Designing a nanobody against a DUF5615 protein

The target is a DUF5615 domain-containing protein from Alphaproteobacteria: MPKAATKLYLFLDNNVPDSIGRYLQRQGHSVQRQRFYIPADSPDPVVAMTALQARRILITQDKDFNSQRFQQDRFATLSRISLSGASVTLLPALKEHLALIEFKWSHGLQTKALRMIAFVKVGNVRFKA

The starting binder is a nanobody: QVQLQESGGGLVQAGGSLRLSCAASGRISSNYFMGWYRQAPGKEREFVATIHKEDLTAYADSVKGRFTISRDNAKNTVYLQMNSLKPEDTAVYYCAAAKATRIRNWLDYRSWSYWGQGTQVTVSS

Predicted structure:
């Protein structure tokens, strides 16, 4: 049974399919889903602050988190994984790139990086400095 | 197919330095993890360091701060700079490679696709 090289602590916003959460749990990661902690229709700043205060990486499809307000000030240390593409492609894209995402996280721990921001789609993963 | 060849091993006094090189032939792209493992007599291969592209690295705790992995994609070569060497660093050092989309766990030697033949590093006190 394959094990993750590093354990991730994740907070999935309400729009991320449950199958992604189940997959990440099977890989040995800790998963929290928004709807068990705050209302499903919570505003984006509440979702971001909840993940940040729980010391978890936010997983989201919502491009609003790309805006500058989620990159600075009280959100400067917010880590996130942004998924894009058609709904049926989200899990395959995550599976394809999860080892590199874990590696980037491990690198950040060793270099004491402020945060990790990853953008994931089929055939591509990139990281924002 | 990828072939890996290590060089730069040898005998060195404790506190000394060595630089290992691993030349890759075949289709190595920036989307490969490249890494170093080592094996002392009677032990399993032990993770030392890995690099993805030229800027993402991870190190075993036992070498952190003393060893530096680097990579020159133009020459298809990965390096391991080993400083402050200790007798416990004595081992055969192996270069390894795997596609980023195919490696499951870079800390597990069984996850890597290609291996060099190894180069001996001996650290005397």
């Amino acid at each position: 049974m394959p094990k993750a090289a590093t354990k991730l602590y994740l907070f999935l916003d309400n729009n991320v399919p449950d199958s992604i959460g189940r997959y990440l749990q099977r890989q040995g990661h800790s998963v929290q889903r928004q709807r068990f902690y705050i209302p499903a229709d919570s505003p984006d700043p509440v979702v971001a602050m909840t993940a940040l205060q729980a010391r978890r990486i936010l997983i989201t499809q919502d491009k609003d988190f790309n805006s500058q307000r989620f990159q600075q000030d009280r959100f400067a240390t917010l880590s996130r994984i942004s998924l894009s593409g058609a709904s049926v492609t989200l899990l395959p894209a995550l599976k394809e790139h999860l080892a590199l995402i874990e590696f980037k996280w491990s690198h950040g721990l060793q270099t004491k990086a402020l945060r990790m921001i990853a953008f994931v789609k089929v055939g591509n993963v990139r990281f924002k400095a | 197919q990828v072939q890996l060849q290590e060089s730069g091993g040898g005998l060195v006094q404790a506190g000394g330095s060595l630089r290992l090189s691993c030349a890759a032939s075949g289709r190595i792209s920036s989307n490969y993890f490249m890494g170093w493992y080592r094996q002392a007599p009677g032990k399993e291969r032990e993770f030392v360091a890995t690099i993805h592209k030229e800027d993402l690295t991870a190190y075993a705790d036992s070498v952190k701060g003393r060893f530096t992995i680097s990579r020159d994609n133009a020459k298809n070569t990965v390096y391991l700079q080993m400083n402050s060497l200790k007798p416990e660093d004595t081992a055969v050092y192996y270069c390894a490679a795997a596609k980023a989309t195919r490696i499951r766990n870079w800390l597990d030697y069984r996850s890597w696709s290609y291996w060099g033949q190894g180069t001996q590093v001996t650290v005397s006190s």

The site combines a target helix, including Leu100, Phe103 and His107, with the target's N-terminal loop around Ala5. Numbering is sequential along each chain, with no antibody scheme. All structures here are computed, and the binding outcomes are derived from them rather than measured. Each step edits the best binder so far, called the reference.

Step 1. Trp106, in the binder's CDR3, lies against target Ala5, Glu102, Phe103 and Ser106. What does W106F do?

Prediction: Predicted affinity is far lower, and the edit is dropped. The variant cannot be placed reliably on the target. Perhaps the starting interface depends on the large indole ring to span loop and helix.

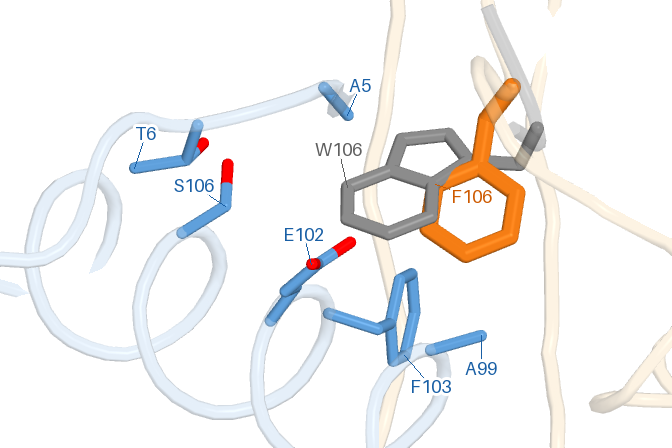
W106F is shown with the old side chain in gray, the new in orange, and target residues, including Ala5, Glu102, Phe103 and Ser106, in blue. The close-ups each come from a single predicted structure, whose polar contacts are dashed; only those that persist from model to model count as bonds in the text.

Step 2. The binder's neighboring Asn105 hydrogen-bonds to the backbone of target Lys3 and touches Ala5. How does N105S fare?

Prediction: The edit is predicted to weaken binding, so asparagine stays. Serine only grazes target Ala5 and is probably too short to keep the bond. A new bond from binder Arg104 to the target's Gln27 backbone apparently fails to compensate.

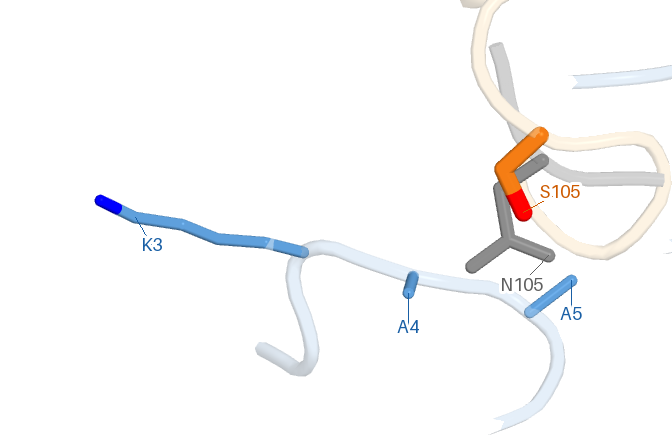
N105S is shown beside target Lys3, Ala4 and Ala5.

Step 3. Leu107 in CDR3 rests on target Ala5. What follows from L107R?

Prediction: Predicted affinity is higher, and L107R enters the reference. Arginine keeps the Ala5 contact and adds a hydrogen bond to that residue's backbone. Binder Trp106 gains a bond to the target's Ala99 backbone while losing contact with Glu102. The target's loop plausibly suits a side chain that can donate hydrogen bonds, as leucine's cannot.

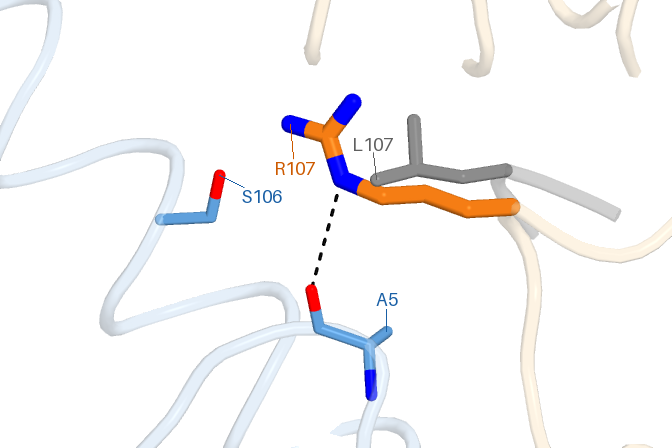
L107R appears with target Ala5 and Ser106.

Step 4. Arg104 in CDR3 now forms a salt bridge with target Glu102, touches and hydrogen-bonds to Gln27, and bonds to the Lys3 backbone. What does R104K change?

Prediction: Predicted affinity is about the same, and the reference stands. Lysine merely brushes target Tyr23 and Ala99, while binder Trp106 settles against Ala99. Arginine's polar contacts may bring little net benefit, since water competes for such partners.

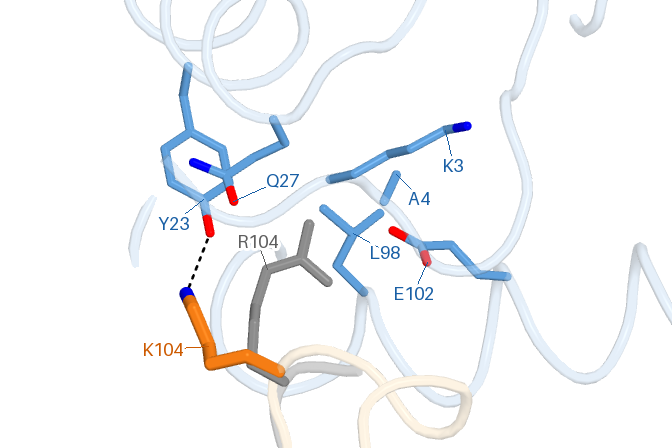
R104K is drawn among target residues including Lys3, Tyr23, Gln27 and Glu102.

Step 5. In CDR2, Glu54 has no lasting target contact, and Ala58 touches target Phe103. What happens with E54K+A58V?

Prediction: The pair is predicted to strengthen binding greatly, and both edits are carried forward. Val58 reaches target Phe103, Ser106 and His107, while Lys54 finds no steady partner. The binder's framework Lys64 gains a hydrogen bond to the target's Gln110 backbone, and binder Trp106 gains packing against target Ala99 and Glu102. Valine's branched side chain may fill space along the helix, but the charge reversal could also contribute.

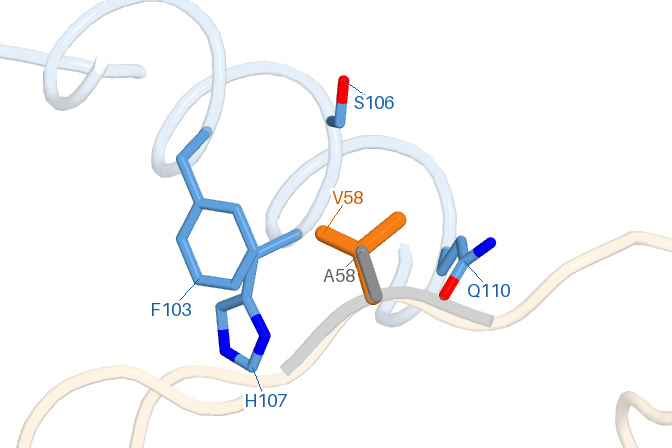
A58V is shown with target Phe103, Ser106, His107 and Gln110.

Step 6. Binder Trp106 now contacts target Ala5, Ala99, Glu102, Phe103 and Ser106, and hydrogen-bonds to the Ala99 backbone. What does W106F do in this setting?

Prediction: Predicted affinity is essentially unchanged, and tryptophan stays. Phenylalanine keeps only target Ala5 and Phe103. The edit that is so costly in step 1 is tolerated here, probably because the intervening edits support the interface elsewhere.

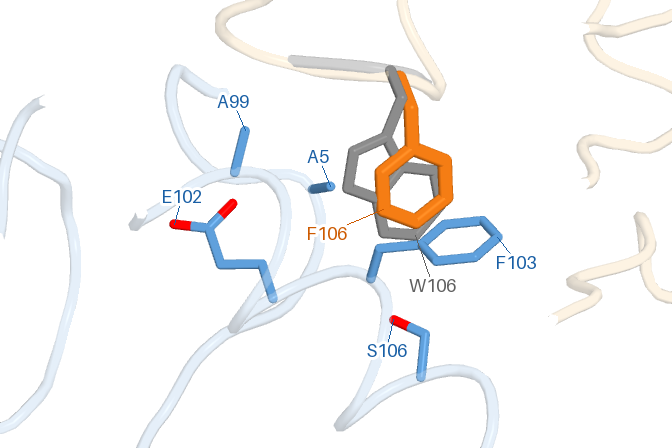
W106F appears with target Ala5, Ala99, Glu102, Phe103 and Ser106.

Step 7. Thr50 in CDR2 sits against target Phe103. Where does T50S lead?

Prediction: Binding is predicted to stay about level, so the reference holds. Serine still touches Phe103, suggesting that threonine's extra methyl group is dispensable.

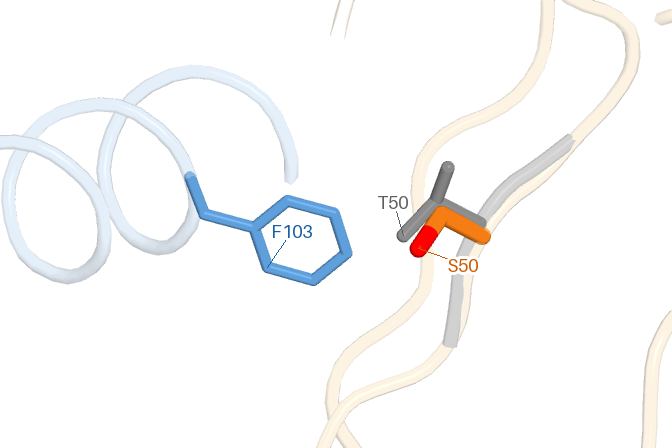
T50S is drawn beside target Phe103.

Step 8. In CDR3, Asn105 now hydrogen-bonds to the target's Pro2 backbone and touches Ala5, while binder Arg110 grazes target Met1. What comes of N105G+R110G?

Prediction: Predicted affinity is lower, and neither edit is kept. The glycines make no lasting target contact, and binder Trp106 loses its hold on target Ala99 and Glu102. Losing asparagine's bond would fit step 2, and glycines may loosen CDR3, but the two edits cannot be separated.

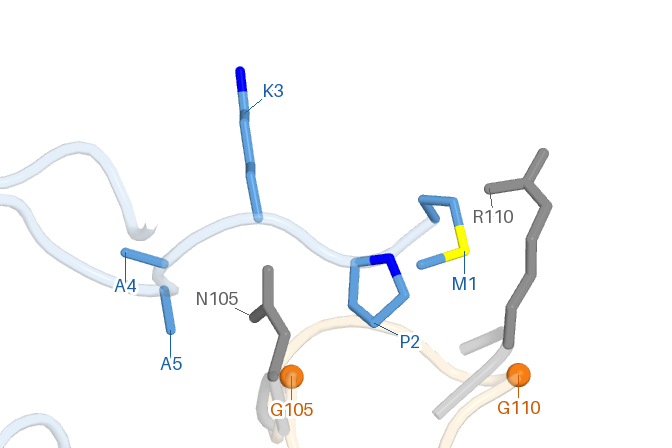
N105G+R110G is shown with target Met1 through Ala5.

Step 9. Asp55 in CDR2 makes only glancing contact with target His107. How does D55M compare?

Prediction: Predicted affinity hardly moves, and aspartate remains. Methionine also just skims His107, so this position may be too peripheral for a hydrophobic side chain to bury much surface.

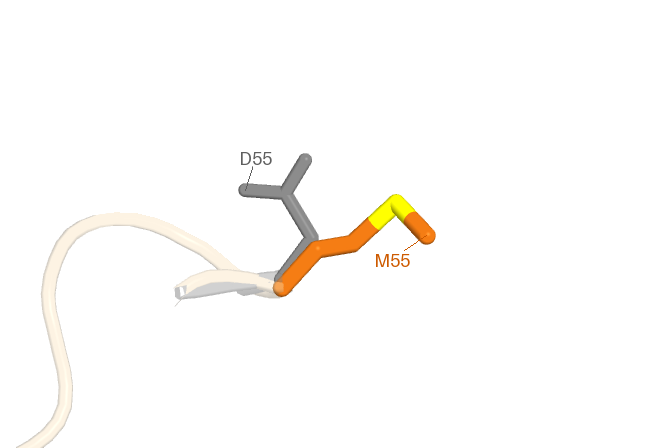
D55M is shown with no target residue near enough to draw.

Step 10. Ala100 in CDR3 lightly touches target Glu96 and Ala99, while binder Asn105 engages target Pro2 and Ala5. What is the effect of A100K+N105P?

Prediction: Together they are predicted to weaken binding greatly, and both are dropped. Lys100 only brushes target His97 and Ala99, Pro105 has no steady partner, and binder Thr101 leaves target Glu96. Proline cannot donate a hydrogen bond and may reshape CDR3, though the bulkier lysine could share the blame.

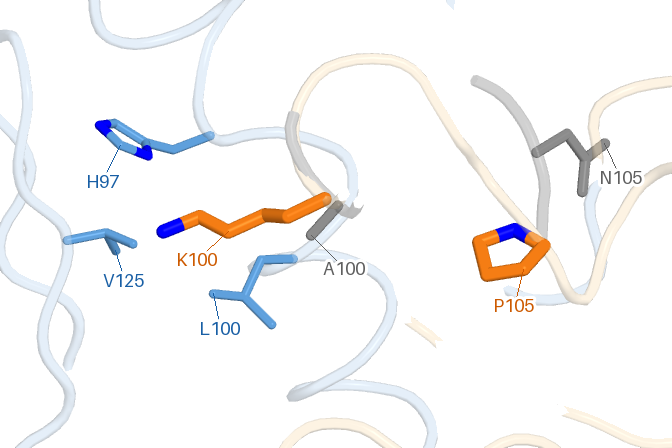
A100K+N105P is shown near target His97, Leu100 and Val125, with the old binder laid onto the new pose.

Step 11. Binder Thr50 still meets target Phe103. What about T50W?

Prediction: Predicted affinity is much lower, so threonine stays. No dependable bound arrangement emerges. Since serine is tolerated, the likely explanation is that the space beside Phe103 cannot hold an indole.

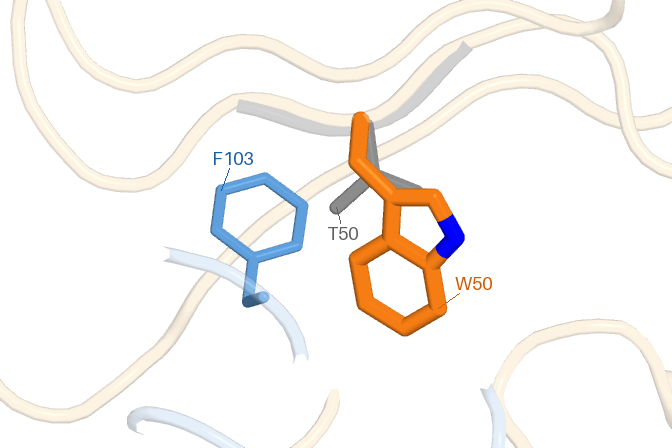
T50W appears beside target Phe103, with the variant laid onto the reference pose.

Step 12. Val58 in CDR2 contacts target Phe103, Ser106 and His107, while Tyr109 in CDR3 has no consistent target contact. How does V58A+Y109W turn out?

Prediction: This pair is predicted to weaken binding sharply and is set aside. Ala58 retains only Phe103, and Trp109 finds no steady partner. Binder Lys64 and Asn105 lose their bonds to the target backbone, and binder Trp106 loses target Glu102. Alongside step 5, this points to valine's packing, although neither step isolates it.

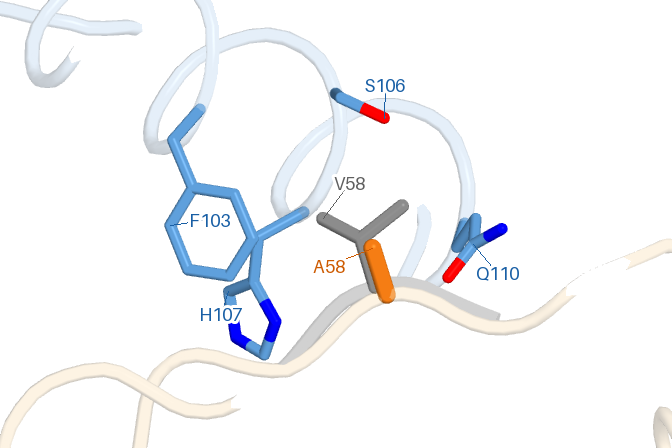
V58A is drawn with target Phe103, Ser106, His107 and Gln110.

Step 13. Phe33 in CDR1 lies against target Leu100 and Phe103. What does F33Y bring?

Prediction: Predicted affinity is lower, and phenylalanine is retained. Tyrosine keeps Phe103 but loses Leu100. Binder Leu56 also parts from target Lys104, and binder Thr101 from target Glu96. The added hydroxyl probably sits poorly in this hydrophobic patch and shifts nearby packing.

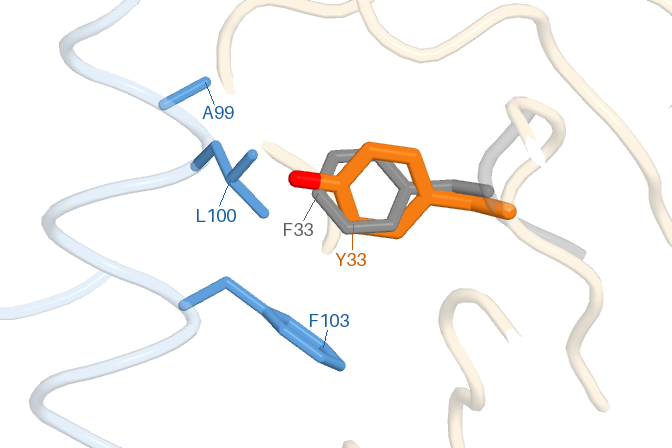
F33Y is shown with target Ala99, Leu100 and Phe103.

Step 14. Binder Arg104 touches and hydrogen-bonds to target Gln27 and pairs with the charge of Glu102. What happens with R104L?

Prediction: Predicted affinity is roughly equal, leaving the reference in place. Leucine gives up those interactions and only grazes target Ala99. As with lysine, the result suggests that a conspicuous salt bridge can contribute little overall.

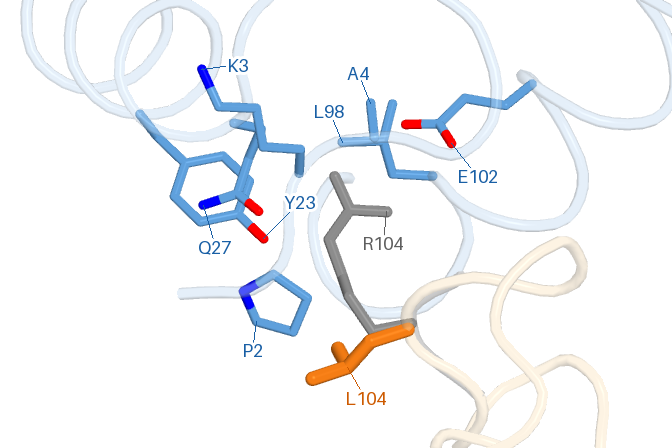
R104L appears among target residues including Tyr23, Gln27, Leu98 and Glu102.

Step 15. In CDR3, Arg104 engages target Gln27 and Glu102, while binder Trp106 spans target Ala5 and the helix from Ala99 to Ser106. What results from R104N+W106I?

Prediction: Predicted affinity is far lower, and both edits are discarded. The modelled complex is too uncertain to assign contacts. Because position 104 tolerates other replacements, suspicion falls on isoleucine, which lacks a flat aromatic face, but neither edit is tested alone.

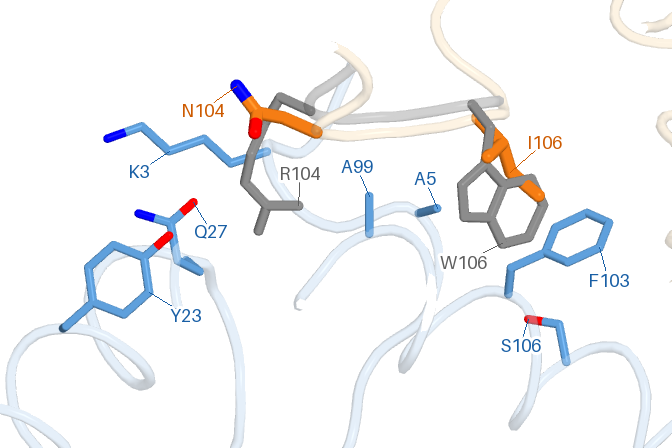
R104N+W106I is laid onto the reference pose, near target residues including Ala5, Gln27, Ala99 and Phe103.

Step 16. Phe33 in CDR1 covers target Leu100 and Phe103, and Leu56 in CDR2 contacts target Phe103, Lys104 and His107. How does F33R+L56I fare?

Prediction: The combination is predicted to weaken binding greatly and is not adopted. The variant has no trustworthy placement. A charge in the hydrophobic patch is a plausible cause, consistent with the tyrosine result, though isoleucine's different branching may also disturb packing.

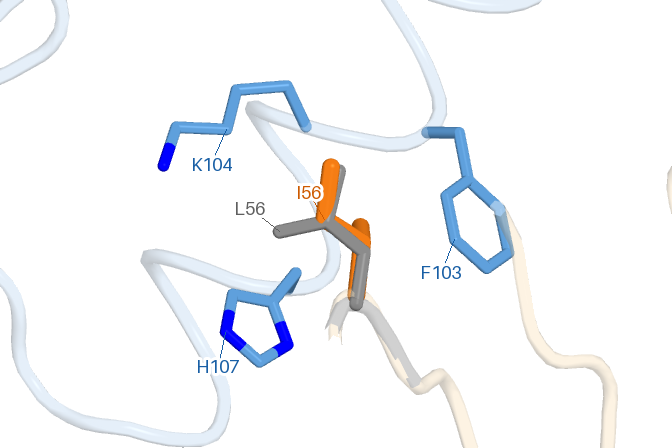
L56I is shown with target Phe103, Lys104 and His107, with the variant laid onto the reference pose.

The best design carries E54K+A58V+L107R, with a confidently modelled interface and far higher predicted affinity than the start: QVQLQESGGGLVQAGGSLRLSCAASGRISSNYFMGWYRQAPGKEREFVATIHKKDLTVYADSVKGRFTISRDNAKNTVYLQMNSLKPEDTAVYYCAAAKATRIRNWRDYRSWSYWGQGTQVTVSS

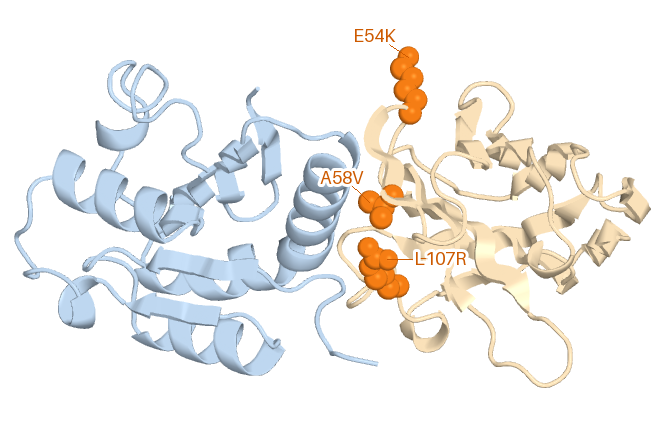
The whole final complex shows the target in pale blue, the binder in pale orange, and side chains that differ from the start as orange spheres.

What, then, does this target want? The predictions favor close, largely hydrophobic packing around its Phe103, supplied by binder Phe33, Thr50, His52, Leu56, Val58 and Trp106. They favor a nonpolar ring at binder position 33, a small side chain at 50, probably valine at 58, and an aromatic at 106, where tryptophan is the safer choice. Along the target's N-terminal loop they favor hydrogen bonds to the backbone, from binder Asn105 and Arg107. Binder positions 55 and 104 appear more permissive.

The predictions argue against bulk at binder position 50, added polarity at 33 and shortening Asn105. Less certainly, because the evidence comes from paired edits, they also discourage charge at 33, glycine or proline at 105, and giving up the ring at 106.